Designing a minibinder for bacterial beta-phosphoglucomutase

Target sequence: MSCRAVIFDLDGVLTDTAIYHFYAWKALADELGINFTEHDNEQLKGVDRLGSLRWILQKGGLTLSEAEEARLMQQKNAHYLELIDHITPDNLYPGVTALFTQLKRHGIKIGLASASKNAAFVVERLGIAAQFDYIADANQVLNSKPDPEVFLLAAKGLAVAPQYCIGVEDALAGIEAINRAGMKAIGIGDAKVLSGAIRVYPAVKAITLEELLSV

Starting binder sequence, 90 residues: MERERERERERIERFVGKTALEYVKKSIEKGTYNPKRYRAVVPLAKYFFEGEIEEFKKNLIEELGLTEEEFEEFIEFIKERYEEFKKERQ

Predicted structure:
């Protein structure tokens, strides 16, 4: 057994915060008179805050100054924080706590590699912050997935070389980031969609420690 | 006693969180979602669960900027969520 750390993404792996991002963007779009739908929000998965705002503005035929864009991004983020303030451990995907407990019992370090600048707050609300040996700070990351930077930052913080790390992701860009980091990639979702992962589970609860560590 | 208070705090937090999410889902489906109304639902759900809603009704209506009708609508919504919440514990 060579695995010494498992590094998790947050959204789509441990919990679903995409819905709260949608609600916050929807509220902003409504103030601007722009019809922003759930289908539209699917277009924004993996897109940063500025890119998401500009996509919405373009749908509404609006072009705004950088100062106005900054104000709107701040407004959206403030509302997003209000929504996630009420996240509880019930928002964890099933099986996460059990898996973390097993990893800790086996001396395997646990890391978080999320693109979200709010990830630390979310895992605190989920009741699992203390279980992470390292949480990569998205403010220190210059390049987004599929760039491996956030996973490499997590591995460095865990003091574990990438070849001894397993990365867990639900998105193609994230799977690529893990592979480019020199780690083994585990996917959560549909194996037909998540090419590049060495193993794909339909949900975290389907992962067994024995199978996870056999990769 | 400390364990009992901790369990009650956890139950309150779960109820409030589930109620807030359901409010957002339903109001978006209806096209009536407003962040100000979301902010009103959250404290109302908390005070309802704690059994304090009637004691502070006047102050809550004034503080949250509600009409009497809006308050009653929110309380009815919260009551429905509470019945669903109780079923999940059974």
């Amino acid at each position: 057994m060579s695995c010494r750390a498992v590094i998790f993404d947050l959204d789509g792996v441990l919990t679903d915060t995409a819905i709260y991002h949608f609600y916050a963007w929807k509220a902003l779009a409504d103030e601007l008179g722009i019809n922003f739908t759930e289908h539209d929000n699917e277009q924004l998965k993996g897109v940063d805050r500025l890119g998401s705002l500009r996509w919405i503005l373009q749908k509404g035929g609006l072009t705004l100054s950088e100062a106005e864009e900054a104000r709107l991004m701040q407004q959206k983020n403030a509302h997003y924080l209000e929504l996630i303030d009420h996240i509880t451990p019930d928002n964890l995907y099933p099986g996460v706590t059990a898996l973390f407990t097993q990893l800790k019992r086996h001396g395997i370090k646990i890391g978080l590699a999320s693109a979200s600048k709010n990830a630390a707050f979310v895992v605190e609300r989920l009741g699992i912050a203390a279980q992470f040996d390292y949480i990569a700070d998205a403010n220190q990351v210059l390049n987004s997935k599929p760039d491996p930077e956030v996973f490499l930052l997590a591995a460095k913080g865990l003091a574990v070389a990438p070849q001894y790390c397993i990365g867990v992701e639900d998105a193609l860009a994230g799977i690529e980031a893990i592979n480019r980091a020199g780690m083994k990639a585990i996917g959560i979702g549909d194996a037909k969609v998540l090419s590049g992962a060495i193993r794909v589970y339909p949900a975290v609860k389907a992962i067994t420690l024995e199978e996870l560590l056999s990769v | 006693m400390e364990r009992e208070r901790e369990r009650e705090r956890e139950r309150i937090e779960r109820f409030v969180g589930k109620t807030a999410l359901e409010y957002v889902k339903k109001s978006i489906e209806k096209g009536t979602y407003n962040p100000k109304r979301y902010r009103a639902v959250v404290p109302l759900a908390k005070y309802f669960f704690e059994g304090e809603i009637e004691e502070f009704k006047k102050n809550l209506i004034e503080e949250l900027g509600l009409t009497e009708e809006e308050f009653e609508e929110f309380i009815e919504f919260i009551k429905e969520r509470y019945e669903e919440f109780k079923k999940e514990r059974q």

The site on beta-phosphoglucomutase is mostly helical. Target residues Y20, Y23, A27, H79, E82, L83, H86, D90 and N91 lie in helices, while I87 and T88 lie in a loop, so the surface mixes aromatic, aliphatic, polar and acidic side chains. All structures and binding effects here are computed, and none has been tested by experiment. Each step alters the current lead, meaning the best binder design so far.

Step 1. Is the variant with V42A and I53V predicted to bind better than the starting design? Prediction: yes, better. The starting design cannot be placed on the target with confidence, so there are no old contacts to compare. In the variant, binder A42 in helix 2 grazes target H86, and binder V53 in helix 3 makes no consistent contact. Both changes trim a hydrophobic side chain, but they arrive together and neither can take the credit alone. Both are carried forward.

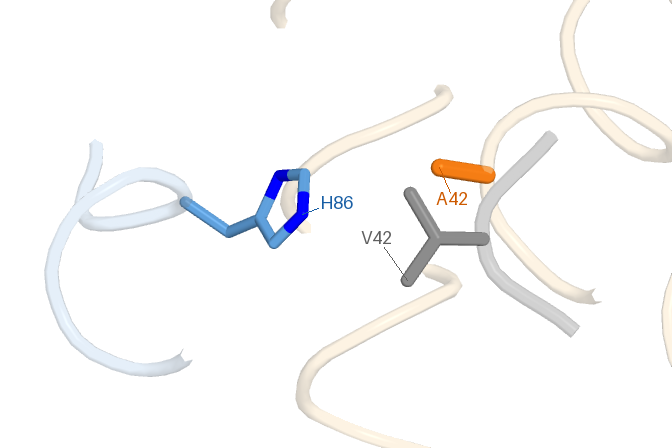
V42A beside target H86, with the old side chain in gray, the new one in orange and target residues in blue. Here and below, any dashes link polar atoms that lie close in one sampled model; only those that persist from model to model count as bonds in the text.

Step 2. Is G17R an upgrade over the current lead for binding? Prediction: no, it is a downgrade. Binder G17 in helix 1 lightly touches target H86. With a long, charged arginine in place of glycine, the binder has no reliable placement, so contacts cannot explain the loss. G17 stays.

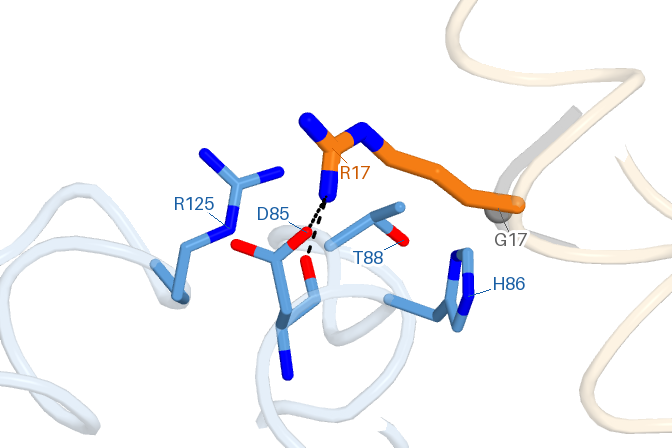
G17R with target D85, H86, T88 and R125.

Step 3. Does G17A sacrifice binding strength? Prediction: yes, a great deal. Alanine adds only a methyl group where glycine brushes target H86, yet the binding arrangement becomes uncertain. There may be little room at this spot, though no contact confirms it. The change is dropped.

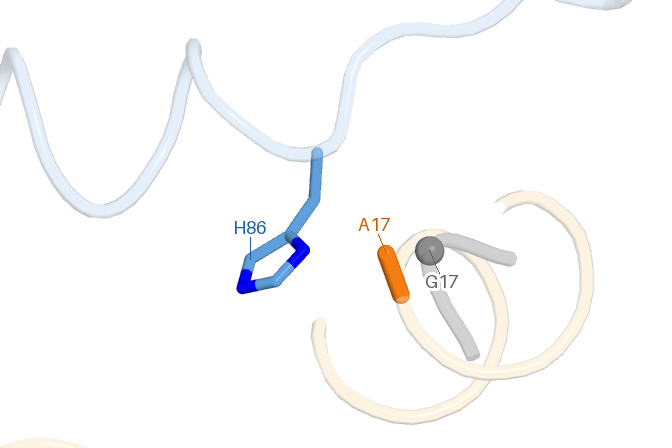
G17A near target H86, with the variant laid onto the earlier design's pose.

Step 4. Is the L21Q variant predicted to be the better binder here? Prediction: yes, far better. Binder L21 in helix 1 rests against target Y20 and H86. Glutamine instead forms hydrogen bonds to target N91 and the backbone of target H86. Its amide probably helps by pairing with polar groups that leucine cannot satisfy. Farther along the helix, binder I28 gains contact with target K26. L21Q joins the current lead.

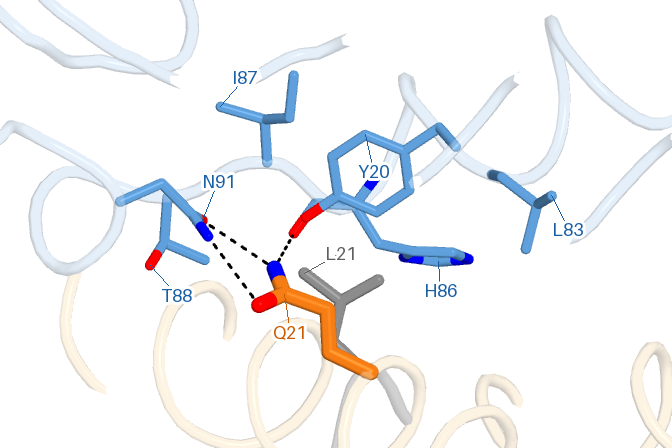
L21Q among target Y20, L83, H86, I87, T88 and N91.

Step 5. With Q21 in the binder, is G17R an upgrade? Prediction: no, it is a large downgrade. Glycine only skims target H86 and T88. Arginine lies against both, makes a salt bridge with target D85 and hydrogen-bonds to that residue's backbone, while binder Q21 gains packing against target H86. However, the arginine also presses against target R125, and repulsion between these positive charges may outweigh the added contacts. The change is not kept.

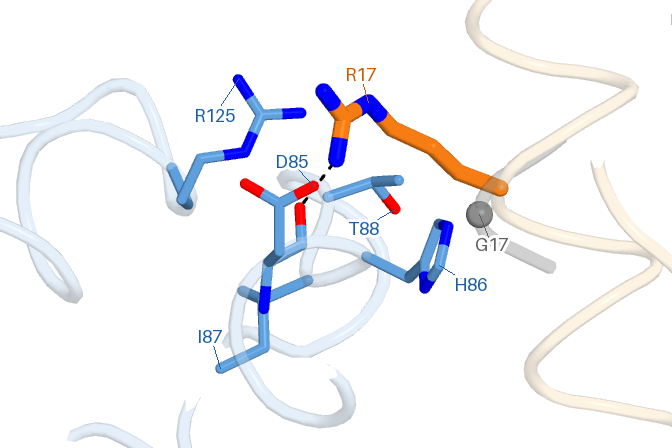
G17R with target D85, H86, I87, T88 and R125.

Step 6. Does Y38F sacrifice binding strength? Prediction: no, strength improves. Binder Y38 in helix 2 sits against target H79, E82 and L83. Phenylalanine keeps the contacts with H79 and L83 and exchanges E82 for target H86. Binder Q21 also gains a hydrogen bond to target Y20. The tyrosine hydroxyl has no hydrogen-bond partner on the target, so removing it may let the ring settle more comfortably. Y38F is carried forward.

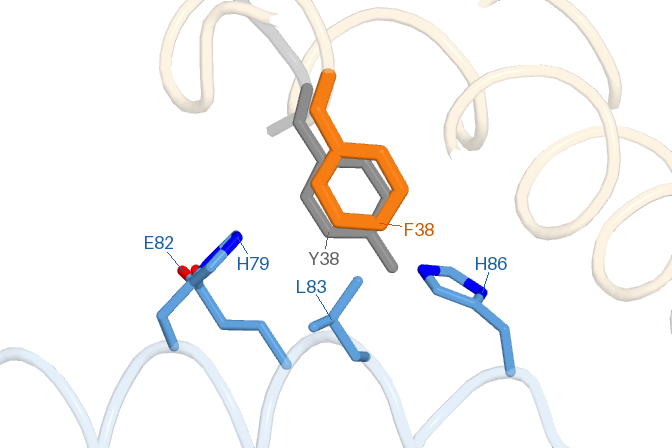
Y38F with target H79, E82, L83 and H86.

Step 7. Now that the binder carries F38, is the G17R variant predicted to be better? Prediction: no, far worse. Glycine's faint contacts with target H86 and T88 give way to a complex too uncertain to interpret. The current lead stands.

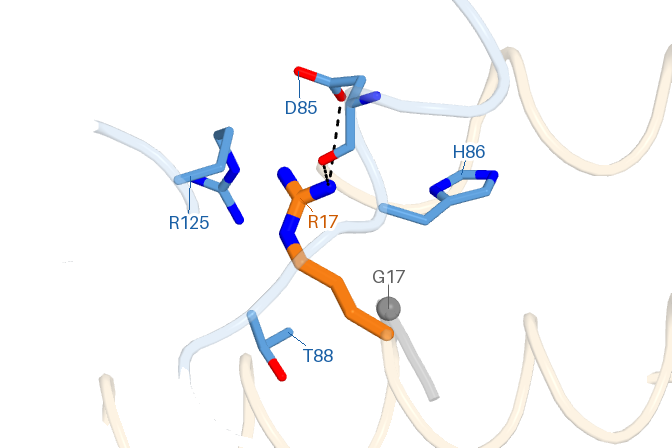
G17R alongside target D85, H86, T88 and R125.

Step 8. Is A42L an upgrade over the current lead for binding? Prediction: no, it is a large downgrade. Leucine packs against target H86, which alanine scarcely reaches, but binder V24 loses its contact with target L83. The extra bulk may prop the binder away from the neighboring surface. A42 stays.

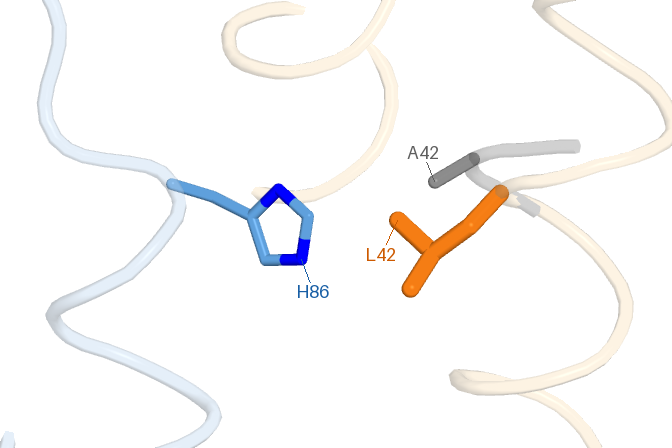
A42L beside target H86.

Step 9. Does K18R sacrifice binding strength? Prediction: no, strength is about the same. Lysine and arginine at this helix 1 position each form a salt bridge with target D90, which suggests that either positive side chain serves. Binder R14 gains packing against D90 without evident benefit. The current lead keeps K18.

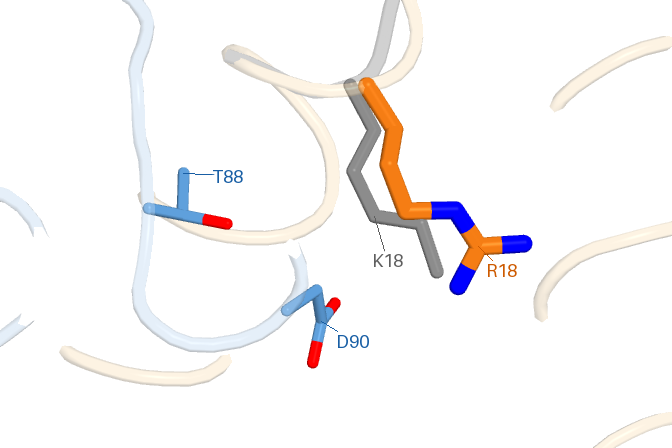
K18R with target T88 and D90.

Step 10. Is the V24A variant predicted to be the better binder here? Prediction: no, comparable. Binder V24 in helix 1 touches target Y23 and L83, whereas the shorter alanine reaches only Y23. Binder E88 also comes near target D90, another negative charge. Neither shift appears costly, so the lost L83 contact may not by itself explain step 8. V24 is retained.

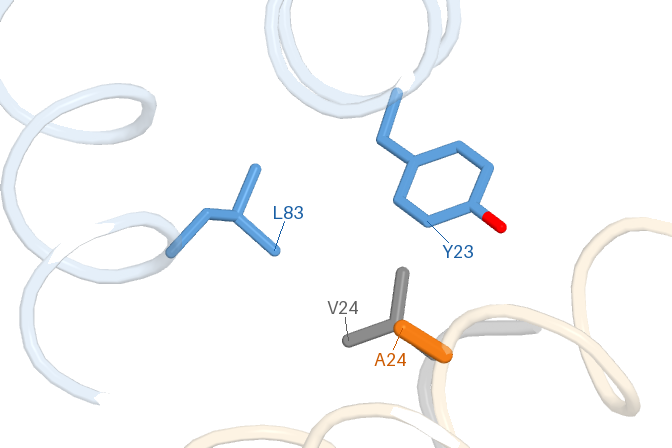
V24A with target Y23 and L83.

Step 11. Are G17R and I28V together an upgrade for binding? Prediction: no, they are a sideways move. Binder R17 again bonds with target D85 and lies against target H86, T88 and the positively charged R125, while binder Q21 gains packing against H86. At binder position 28 in helix 1, valine keeps isoleucine's contact with target Y23. These contacts do not explain why arginine is tolerated this time. Neither change is kept.

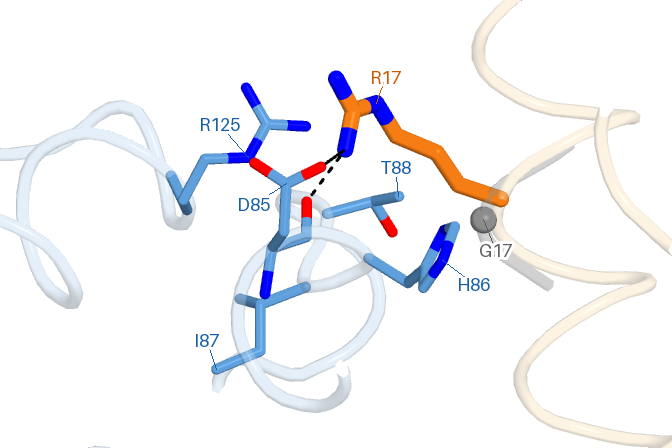
G17R amid target D85, H86, I87, T88 and R125.

Step 12. Does Y33L sacrifice binding strength? Prediction: yes, severely. Binder Y33, in a loop, nestles against target A27 and H79 and hydrogen-bonds to H79. With leucine, the binder no longer has a dependable modeled position. Leucine lacks both the flat ring and the hydroxyl, and either loss could be responsible. Y33 stays.

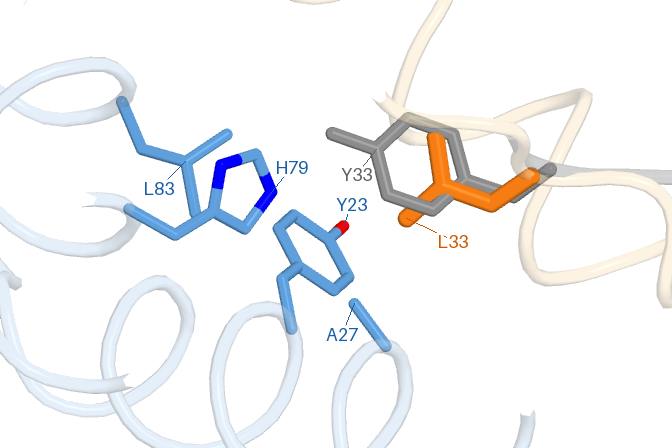
Y33L laid onto the earlier design's pose, with target Y23, A27, H79 and L83.

Step 13. Is the variant with G17R and L64Y predicted to be the better binder? Prediction: no, worse. The contacts around binder R17 and Q21 match those in step 11, including the salt bridge to target D85 and the close approach to target R125. Binder position 64 in helix 3 has no lasting target contact as either leucine or tyrosine. Earlier steps make G17R the likelier cause, though L64Y is not tested alone. Both are dropped.

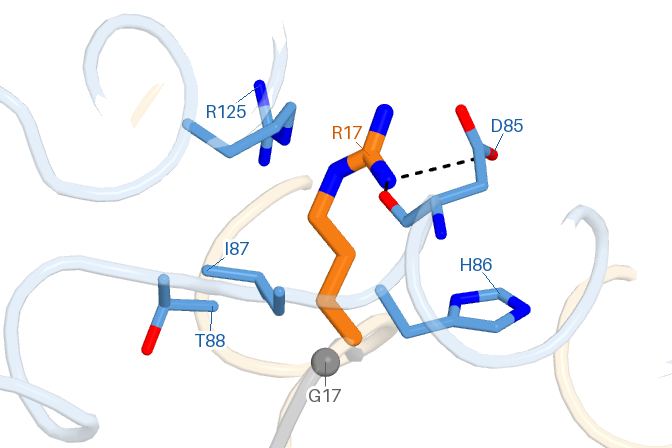
G17R near target D85, H86, I87, T88 and R125.

Step 14. Is Y47F an upgrade over the current lead for binding? Prediction: no, it is a sideways move. Neither ring at this helix 2 position consistently meets the target, which probably explains why removing the hydroxyl matters little. The binder keeps Y47.

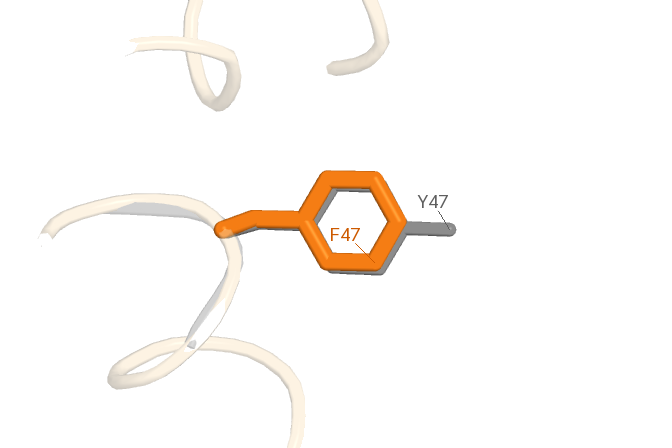
Y47F, with no target residue close enough to be drawn.

Step 15. Does I28V alone sacrifice binding strength? Prediction: no, strength is preserved. Valine is one carbon smaller than isoleucine but still leans on target Y23, so either branched hydrophobic side chain seems adequate against this ring. The current lead keeps I28.

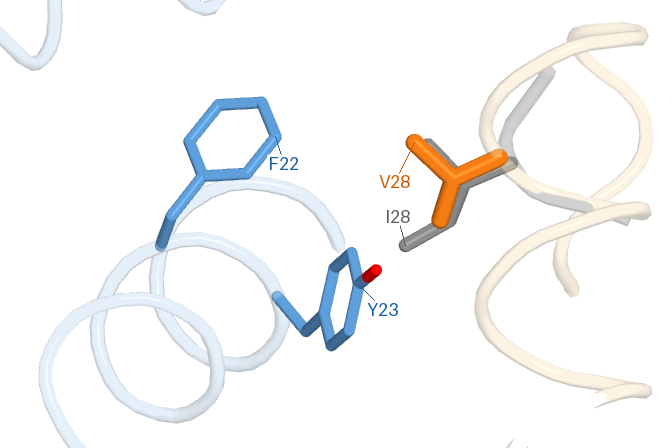
I28V with target F22 and Y23.

Step 16. Is the variant with K18R and Q21W predicted to be the better binder? Prediction: no, far worse. Binder R18 preserves the salt bridge with target D90. Tryptophan trades glutamine's hydrogen bonds to target Y20, N91 and the H86 backbone for packing against target I19, Y20 and Y23, and binder F38 loses touch with target H79. Because K18R alone is neutral, Q21W is the probable cause, with a bulky ring apparently a poor substitute for those polar links. Neither change is adopted.

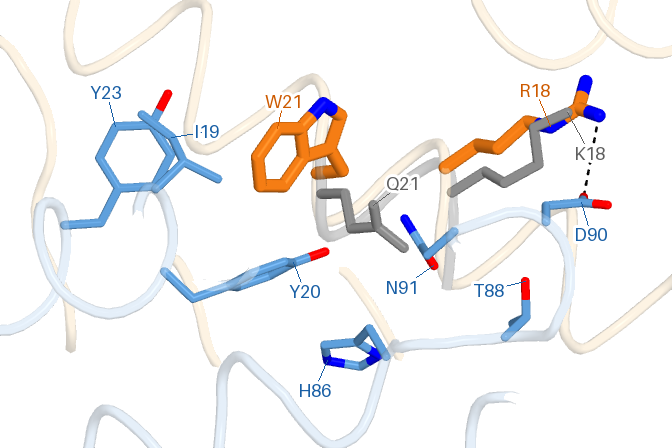
Q21W and K18R with target I19, Y20, Y23, H86, T88, D90 and N91.

Step 17. Are G17R and K18R together an upgrade for binding? Prediction: no, they are a large downgrade. In the current lead, G17 brushes target H86 and T88, and K18 pairs with target D90. The variant cannot be positioned reliably, so its contacts are unknown, but the single changes point toward G17R as the main cause. Both are dropped.

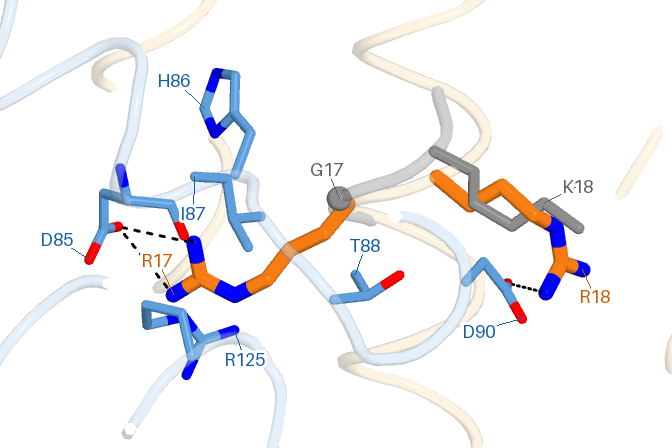
G17R and K18R with target D85, H86, I87, T88, D90 and R125.

The best design overall comes from step 6 and carries L21Q, Y38F, A42 in place of V42, and V53 in place of I53. It is predicted to bind far better than the starting design, and its interface is modeled with confidence.

Final binder sequence: MERERERERERIERFVGKTAQEYVKKSIEKGTYNPKRFRAVAPLAKYFFEGEVEEFKKNLIEELGLTEEEFEEFIEFIKERYEEFKKERQ

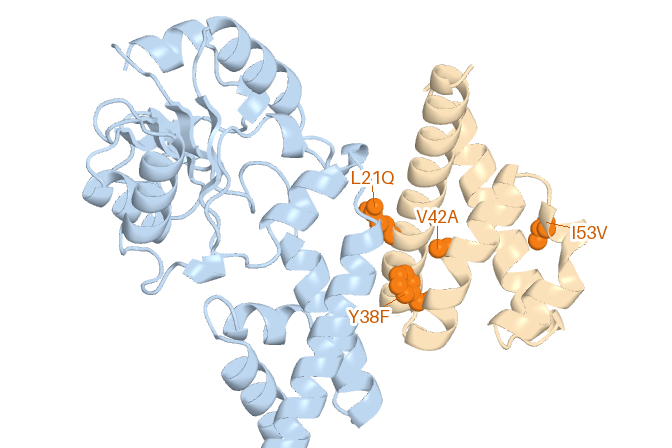
The whole final complex, with the target in pale blue, the binder in pale orange and the side chains that differ from the start as orange spheres.

Against this target, the predictions favor a polar anchor in binder helix 1: glutamine at position 21, hydrogen-bonded to target Y20, N91 and the backbone of H86. Around it, modest hydrophobic side chains suffice, with binder A20 against target H86, and binder V24 and I28 against target Y23. Alanine at 24 or valine at 28 does about as well.

They also favor aromatic rings near target H79. Tyrosine at binder position 33 offers both packing and a hydrogen bond, phenylalanine at 38 also covers target L83 and H86, and binder P35 adds packing on H79. Positive side chains meet the acidic groups, with binder R14 and K18 paired to target D90 and binder R39 to target E82. Arginine also serves at 18, while binder positions 14, 20, 35 and 39 are never varied.

Finally, the predictions favor keeping the binder small beside target H86, with glycine at 17 and alanine at 42. They argue against leucine at 33 or 42, leucine or tryptophan at 21, and alanine at 17. Arginine at 17 also accompanies weaker predicted binding in every setting but one, even though it can add contacts.